The binder covers a largely helical face of a Desulfovibrio helix-turn-helix transcriptional regulator, together with neighboring loop and strand residues. This surface mixes exposed arginines with small polar and hydrophobic side chains. The binder is an antibody Fv, numbered sequentially along each chain. Structures and binding outcomes alike come from computation, not measurement.

Target sequence: MNQTAETARSYTPPAGRKYLFTDDLVRITGIPATTWQKWRSLKKGPPYRKLGRRPAYDPVDVQKWDEAQKIVTE

Starting design: VH: EVKLEESGGGLVQPGGSMKLSCVASRFTFSDYYMNWVRQSPEKGLEWVAQIASADDDYATHYAESVKGRFTISRDDSKSSVYLQMNNLRAEDTGIYYCTGDDFRNWGQGTLVTVSA VL: DIVMTQAAPSVPVTPGESVSISCRSSKSLLSSFGVSLLYWFLQRPGQSPQLLIYRASNRASGVPDRFSGSGSGTAFTLRISRVEAEDVGVYYCMQDLEQPLTFGAGTKLELK

In silico complex, binder last:
Amino acid sequence: MNQTAETARSYTPPAGRKYLFTDDLVRITGIPATTWQKWRSLKKGPPYRKLGRRPAYDPVDVQKWDEAQKIVTE
Amino acid sequence: EVKLEESGGGLVQPGGSMKLSCVASRFTFSDYYMNWVRQSPEKGLEWVAQIASADDDYATHYAESVKGRFTISRDDSKSSVYLQMNNLRAEDTGIYYCTGDDFRNWGQGTLVTVSA
Amino acid sequence: DIVMTQAAPSVPVTPGESVSISCRSSKSLLSSFGVSLLYWFLQRPGQSPQLLIYRASNRASGVPDRFSGSGSGTAFTLRISRVEAEDVGVYYCMQDLEQPLTFGAGTKLELK
């Protein structure tokens, strides 16, 4: 079973939720909440929406954003 | 230098109420999630509650042992986080610390003693 | 809840020698990005906890390089080389993979 390759880049919400909140992303990526907040303020990072007043991220959008951060080297 | 300072602890009878405060200085307080963590000889270190930043709509989370009895809140204009504790039990006795979500800065703690 | 186990309640050490402190979790602490959400703290007598290591192996600012963390998944080790008198205290591990955040019971470092 190759769990390392499957789990390293998975943006799966916990408990069957559809969207990711900031603390989910912190636990998935190790990137602190203050950085996610800064990126939202600067209009950087993955696209998000508000559910009520709470920022929420579609896992598909986060995955696309993550892939776009790749810098190809030779 | 960064400082966190808890206050409001003391002696209280079971069933009583108490409100703890934690004041931050030299700290971009409003950007951080804040936690209360307590310590007792019997249970060691125990996470109690967390409150998110304004940007995450002040979302709150609680340890099961305190749900319905404790309320965490914050006032960013005063760089303060609070813990309202109601219906206190002997098991709530301990030193209460506040700390941010990176756990780098801790206050000195404030002692809460729940005793008949 | 994730149970954090520090099997040794105390560890004696001679100043100048090295020591390892162990911590195990009841569930893997590895996130899908491969980050181990394990933290180490030192609490010196009469003081609040001090962060030593975050995310299993990263030293916090100001922590001497004689402190190192290792491990992944469910088993973690804090190593202290060349122990000094000021290292005396209780060492706690903590997980931040899931709420509630949970701590080990602590391992007291004692000088012989």

Binder residues are labeled heavy or light, and all others belong to the target. At the start, CDR-H1 rests on A33 and T34, while aspartates in CDR-H2 pair with R40 and R53. CDR-L1 lies along A8 to Y11 and I28 to G30, and CDR-L3 meets R27.

## Candidate 1

For light Q99L, the predicted call is reduced binding. The CDR-L3 glutamine only grazes target R27, and with leucine the complex cannot be placed reliably. So marginal a contact does not explain the loss, and the starting design stays.

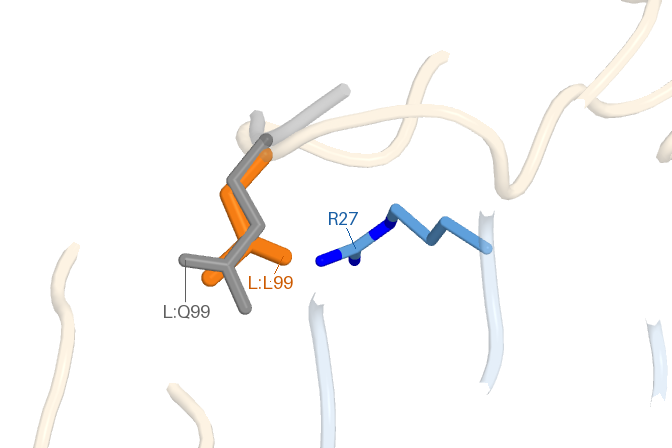
Light Q99L near target R27, overlaid on the earlier pose, with the old side chain gray, the new one orange and target residues blue. Dashes in these pictures mark polar contacts in a single prediction; the text follows the consensus of the predictions, so the two can differ.

## Candidate 2

Light D96S against the best design so far is roughly a tie in predicted binding. The CDR-L3 aspartate holds target R27 through a salt bridge and a backbone hydrogen bond, whereas serine makes no consistent contact. The heavy chain also rearranges, gaining contacts with Q37, R53 and P55 while heavy D56 loses T22 and R40. These changes may offset one another. The edit is not kept.

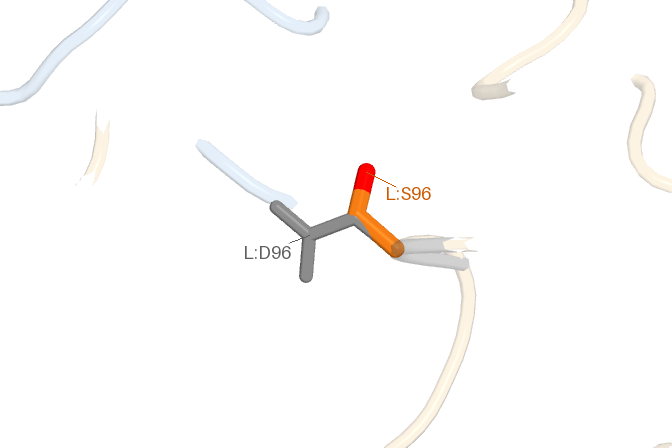
Light D96S, with the old binder overlaid on the new pose and no target residue near enough to draw.

## Candidate 3

According to the model, heavy D101E/light F33Q likely enhances binding. In CDR-L1, light F33 lies against target R9, Y11, I28 and T29. Glutamine retains I28 and T29 and hydrogen-bonds to Y11, giving up the R9 contact and a backbone bond with A8. A polar amide may suit this partly polar site better than a ring.

In CDR-H3, the longer heavy E101 brushes T34 as well as A33. Elsewhere, light V35 gains T29 and heavy S53 loses its bond to Q37. Both edits carry forward, and their contributions cannot be separated.

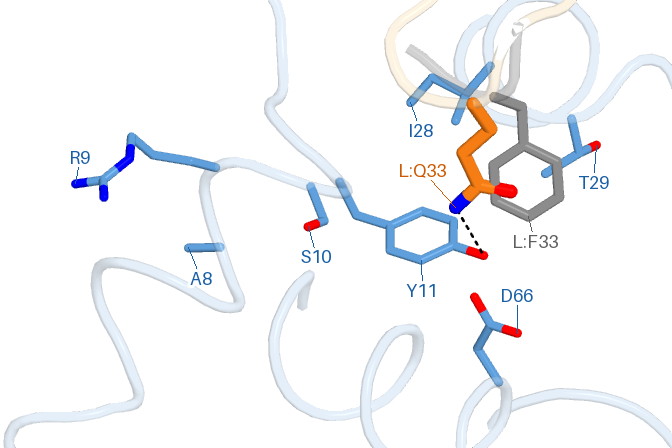
Light F33Q among target A8 to Y11, I28, T29 and D66.

## Candidate 4

Carrying heavy A52L/light L97R, the binder is expected to attach more firmly. In CDR-H2, leucine reaches target D23, where alanine has no stable contact. In CDR-L3, light L97 bonds to R27 through its own backbone, while the arginine bonds to the backbone of R27.

The pose also shifts. Heavy Y33 gains D23, heavy D31 loses a bond to Q37, and heavy D56 leaves T22 for a backbone bond to R54, close to the like-charged D23. The benefit may come from this reseating as much as from either side chain. Both edits are kept.

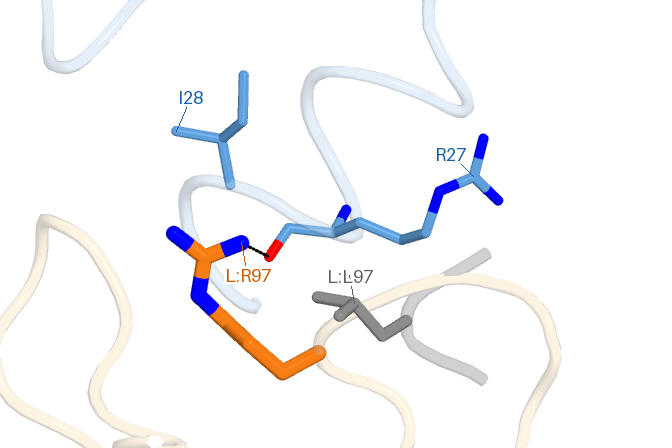
Light L97R beside target R27 and I28.

## Candidate 5

Under heavy Y33W/heavy D56S, the predicted interface becomes much weaker. Heavy Y33 in CDR-H1 sits against target D23 and A33, and heavy D56 now forms a salt bridge with R54. The variant has no dependable pose. Tryptophan may crowd the first site and serine cannot supply the charge at the second, but either could be responsible. Neither is kept.

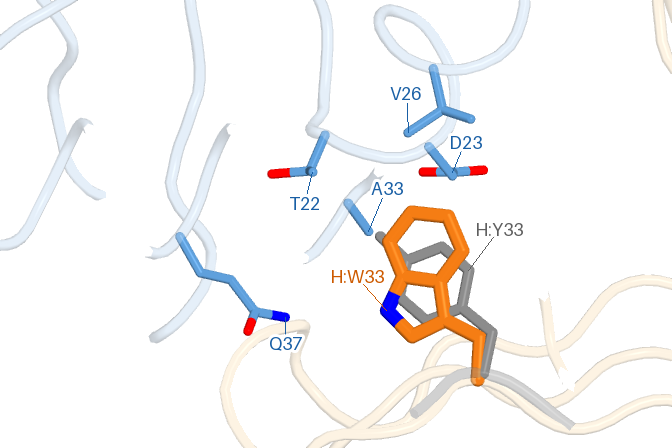
Heavy Y33W overlaid on the earlier pose, near target T22, D23, V26, A33 and Q37.

## Candidate 6

Light D96S is examined again, and this time the prediction is enhanced binding. The aspartate no longer has its original salt bridge and only skims target R27, as does the serine. Removing a charge that has lost its partner could help, although the contacts show no difference. The edit, neutral in the starting design, now carries forward.

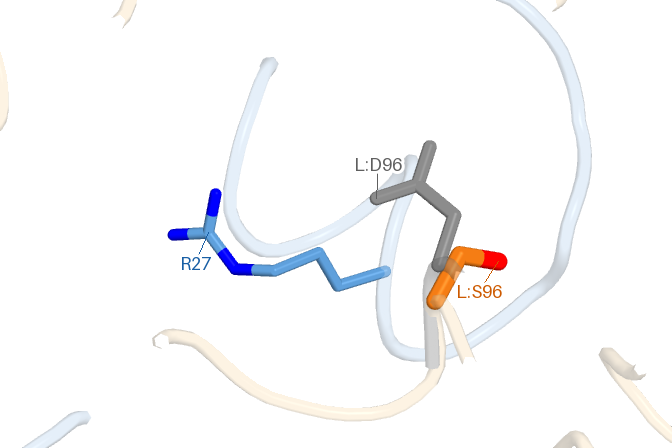
Light D96S beside target R27.

## Candidate 7

Light S31N/light Q33E against the best design so far gives a large predicted advantage to the existing design. Light S31 touches target T29 and hydrogen-bonds to its backbone, while light Q33 bonds to Y11 and D66. The variant does not settle into a trustworthy pose. Glutamate would replace a hydrogen-bond donor with a negative charge beside D66, and asparagine may be too large for the serine's place. The pair is dropped with the cause unresolved.

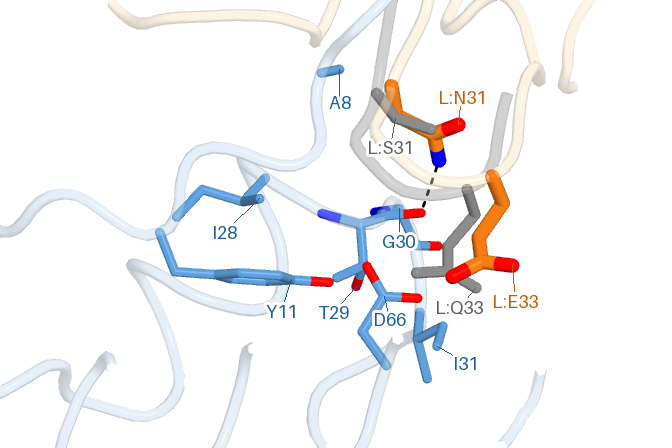
Light S31N/light Q33E near target Y11, I28 to I31 and D66.

## Candidate 8

The model indicates that heavy D56W/light S96E likely diminishes binding sharply. Tryptophan removes the charge that pairs with target R54 and adds considerable bulk, while glutamate returns an acid to the fringe of R27. No reliable pose emerges to show which matters more, and both are discarded.

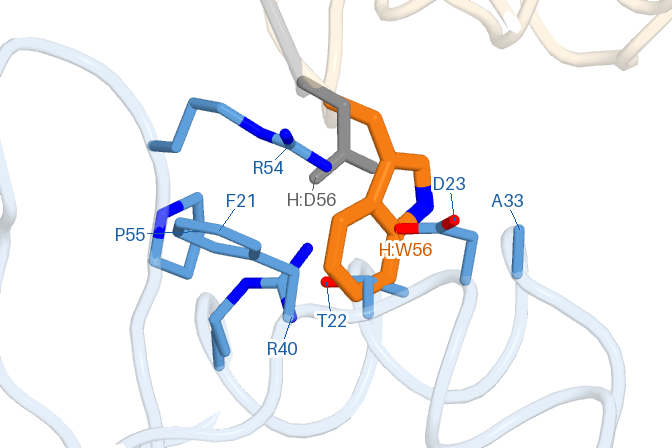
Heavy D56W overlaid on the earlier pose, near target T22, D23, R40 and R54.

## Candidate 9

With heavy D55Y, the binder is predicted to hold about as firmly as before. The CDR-H2 aspartate touches target Q37 and forms a salt bridge with R40, and tyrosine keeps only the Q37 contact. That bridge appears dispensable, or else the ring makes up for it. The aspartate stays.

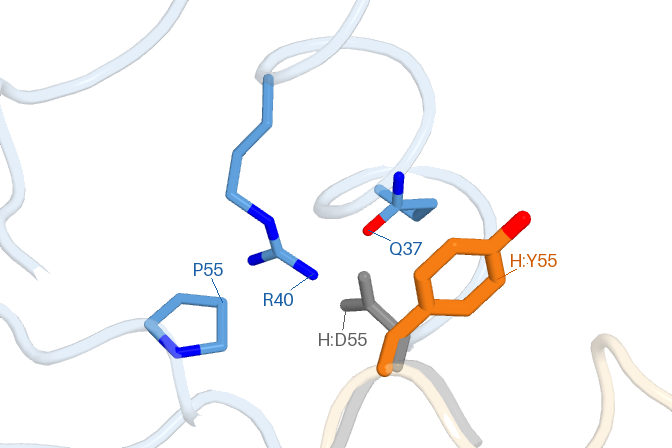
Heavy D55Y near target Q37, R40 and P55.

## Candidate 10

Under heavy D56W/light R55S, the modelled interface weakens greatly. Besides the acid that pairs with target R54, this candidate removes the CDR-L2 arginine that hydrogen-bonds to the backbone of G30. The binder's placement becomes uncertain, and neither edit is kept. Each replacement of heavy D56 so far accompanies a large predicted loss, which points to that residue, although it is never changed alone.

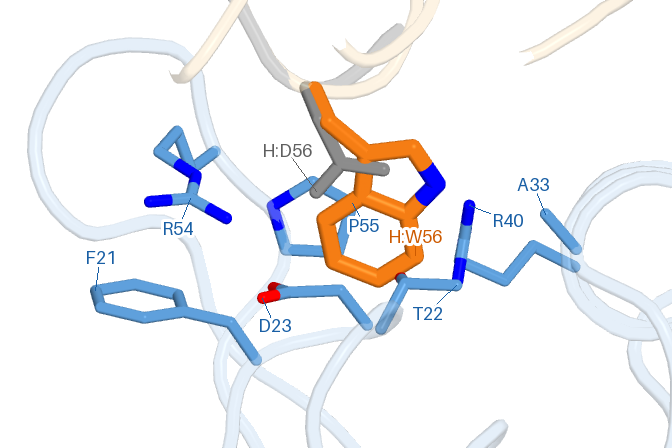
Heavy D56W overlaid on the earlier pose, with target D23, R40, R54 and P55 nearby.

## Candidate 11

For light S28T, the predicted call is essentially unchanged binding. Neither side chain makes lasting contact with the target from this CDR-L1 position, so the added methyl group apparently has nothing to engage. Serine is retained.

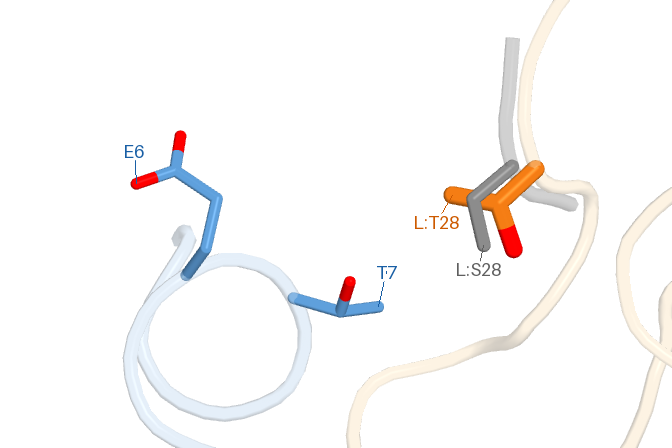
Light S28T near target E6 and T7.

## Candidate 12

Light Q99L, retried against the best design so far, has the advantage in predicted binding. Glutamine now lies against target R27 instead of grazing it, and leucine keeps that contact. A nonpolar side chain may suit the hydrocarbon stretch of the arginine once the two sit close together. This could explain why the same edit fares worse in the starting design. It carries forward.

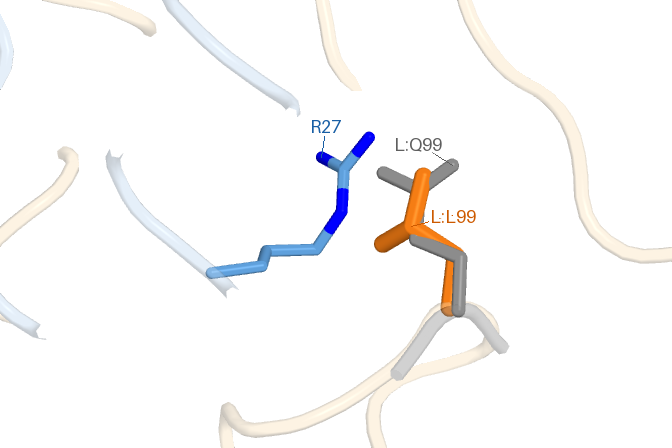
Light Q99L against target R27.

## Candidate 13

According to the model, light Q33F/light L99Y likely diminishes binding. Phenylalanine keeps target T29 and adds I31, W65 and D66, but loses glutamine's hydrogen bond to Y11. Tyrosine, like leucine, rests on R27, and light S32 gains a backbone bond to R9. The extra contacts bring no net benefit, perhaps because one ring displaces a polar bond or the other fits R27 less well. Neither edit is kept.

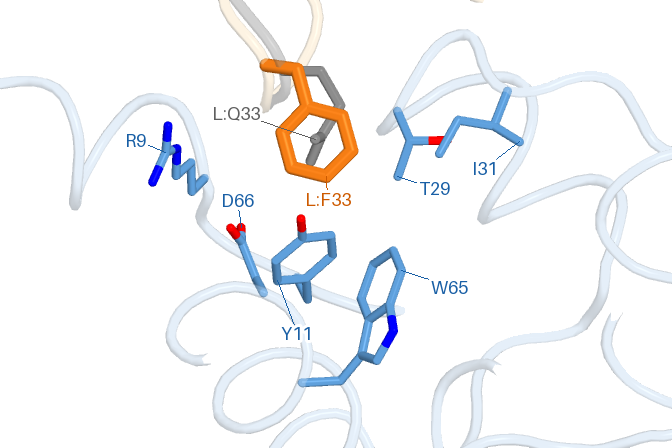
Light Q33F among target Y11, T29, I31, W65 and D66.

## Candidate 14

Carrying heavy Y32M, the binder is expected to attach with about equal firmness. The CDR-H1 tyrosine leans on target T34, while methionine finds no regular partner. The T34 contact therefore seems to contribute little. Tyrosine stays.

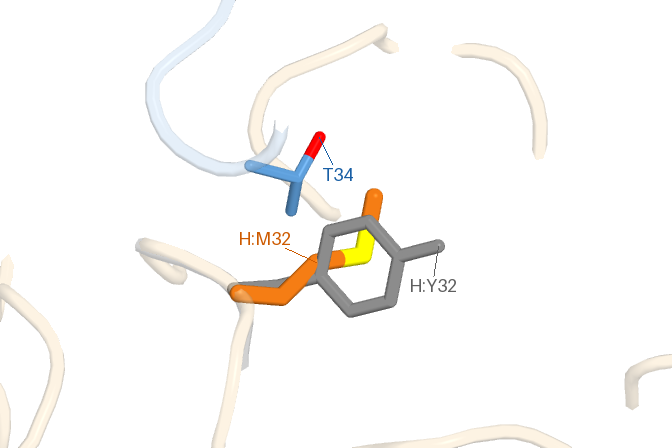
Heavy Y32M near target T34.

## Candidate 15

Under light S96K, the predicted interface is neither appreciably stronger nor weaker. Lysine, like serine, has only a glancing contact with target R27. Even a like charge is tolerated, suggesting that this position now lies outside the core of the interface. The edit is not adopted.

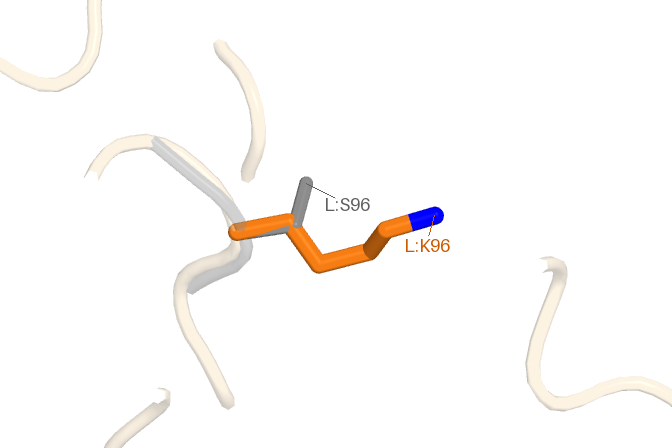
Light S96K, with no target residue near enough to draw.

## Candidate 16

For light E98W, the prediction is little or no change in binding. The CDR-L3 glutamate just reaches target R27, and tryptophan makes no persistent contact, although neighboring light R97 gains one with I28. The large ring apparently finds no surface to cover, and glutamate remains.

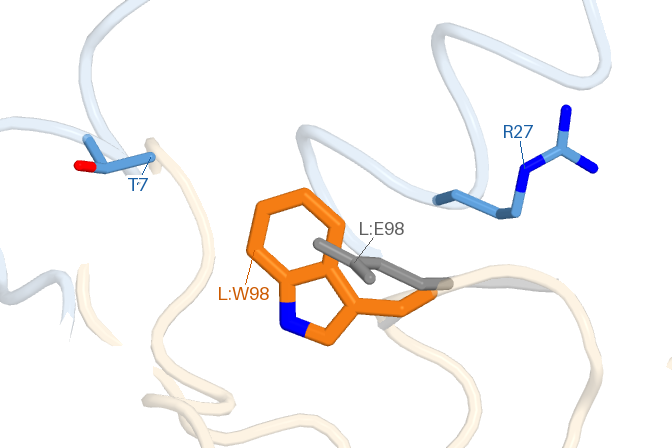
Light E98W near target T7 and R27.

## Candidate 17

Heavy A59L against the best design so far leaves the predicted advantage with the existing design. Alanine in CDR-H2 only brushes target R54, whereas leucine presses against it. The added bulk could disturb the arginine's pairing with heavy D56, though no such loss appears among the contacts. Alanine is retained.

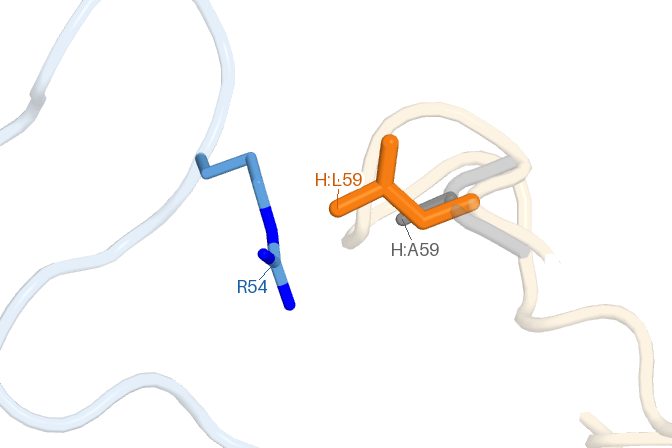
Heavy A59L beside target R54.

## Candidate 18

The model indicates that light S32R likely diminishes binding. The CDR-L1 serine hydrogen-bonds to target Y11, touches Y11 and I28, and shares a backbone bond with I28. Arginine loses only the bond to Y11, and adds bonds to Q63 and the R9 backbone, contact with T29 and a salt bridge with D66. The serine's short, snug bond may be worth more than these contacts from a long, flexible side chain. The edit is dropped.

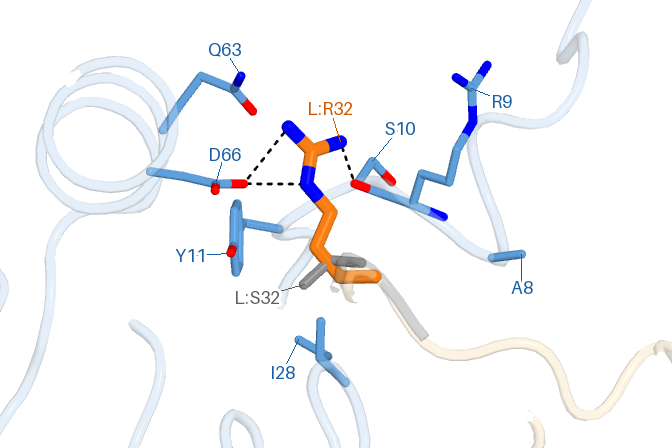
Light S32R among target R9, Y11, I28, Q63 and D66.

## Resulting design

The best design overall is candidate 12, which carries heavy A52L/heavy D101E/light F33Q/light D96S/light L97R/light Q99L. Its predicted binding is far better than that of the starting design, and its interface is modelled with confidence.

Final design: VH: EVKLEESGGGLVQPGGSMKLSCVASRFTFSDYYMNWVRQSPEKGLEWVAQILSADDDYATHYAESVKGRFTISRDDSKSSVYLQMNNLRAEDTGIYYCTGEDFRNWGQGTLVTVSA VL: DIVMTQAAPSVPVTPGESVSISCRSSKSLLSSQGVSLLYWFLQRPGQSPQLLIYRASNRASGVPDRFSGSGSGTAFTLRISRVEAEDVGVYYCMQSRELPLTFGAGTKLELK

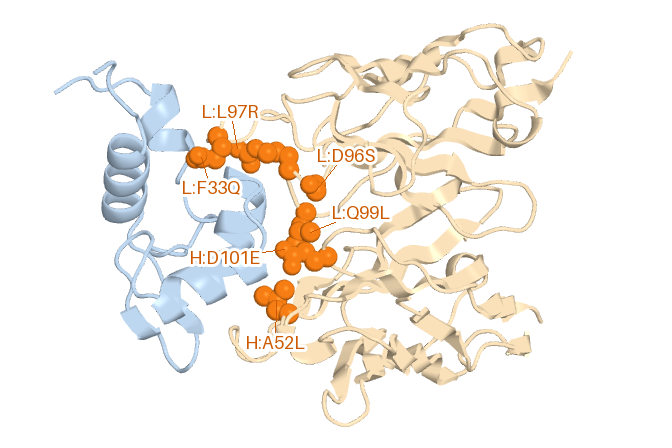
The whole final complex, with the target pale blue, the binder pale orange and side chains that differ from the start as orange spheres.

## What the target wants

On the light chain, the predictions favor polar side chains along target Y11, I28 and T29. Light S31 bonds to the T29 backbone, and light S32 and light Q33 both bond to Y11. Against R27, they favor leucine at light 99, but only once the earlier edits are in place. Light 96 does well without an acid in that setting.

On the heavy chain, the favored arrangement surrounds target D23 with heavy Y33, heavy L52 and a hydrogen bond from the framework residue heavy H61. Heavy E101 bonds to the A33 backbone, and heavy D56 supplies an acid for R54. The evidence for the edited positions and for heavy D56 comes from paired edits, so individual contributions remain uncertain. Heavy 32, heavy 55, light 28 and light 98 tolerate the substitutions tried, without predicted gain.

The predictions argue against added bulk at heavy 59 or light 32 and, less directly, against replacing heavy D56 or placing an acid or aromatic ring at light 33. Additional contacts do not by themselves improve predicted binding on this surface, and an edit's value can change as the pose shifts.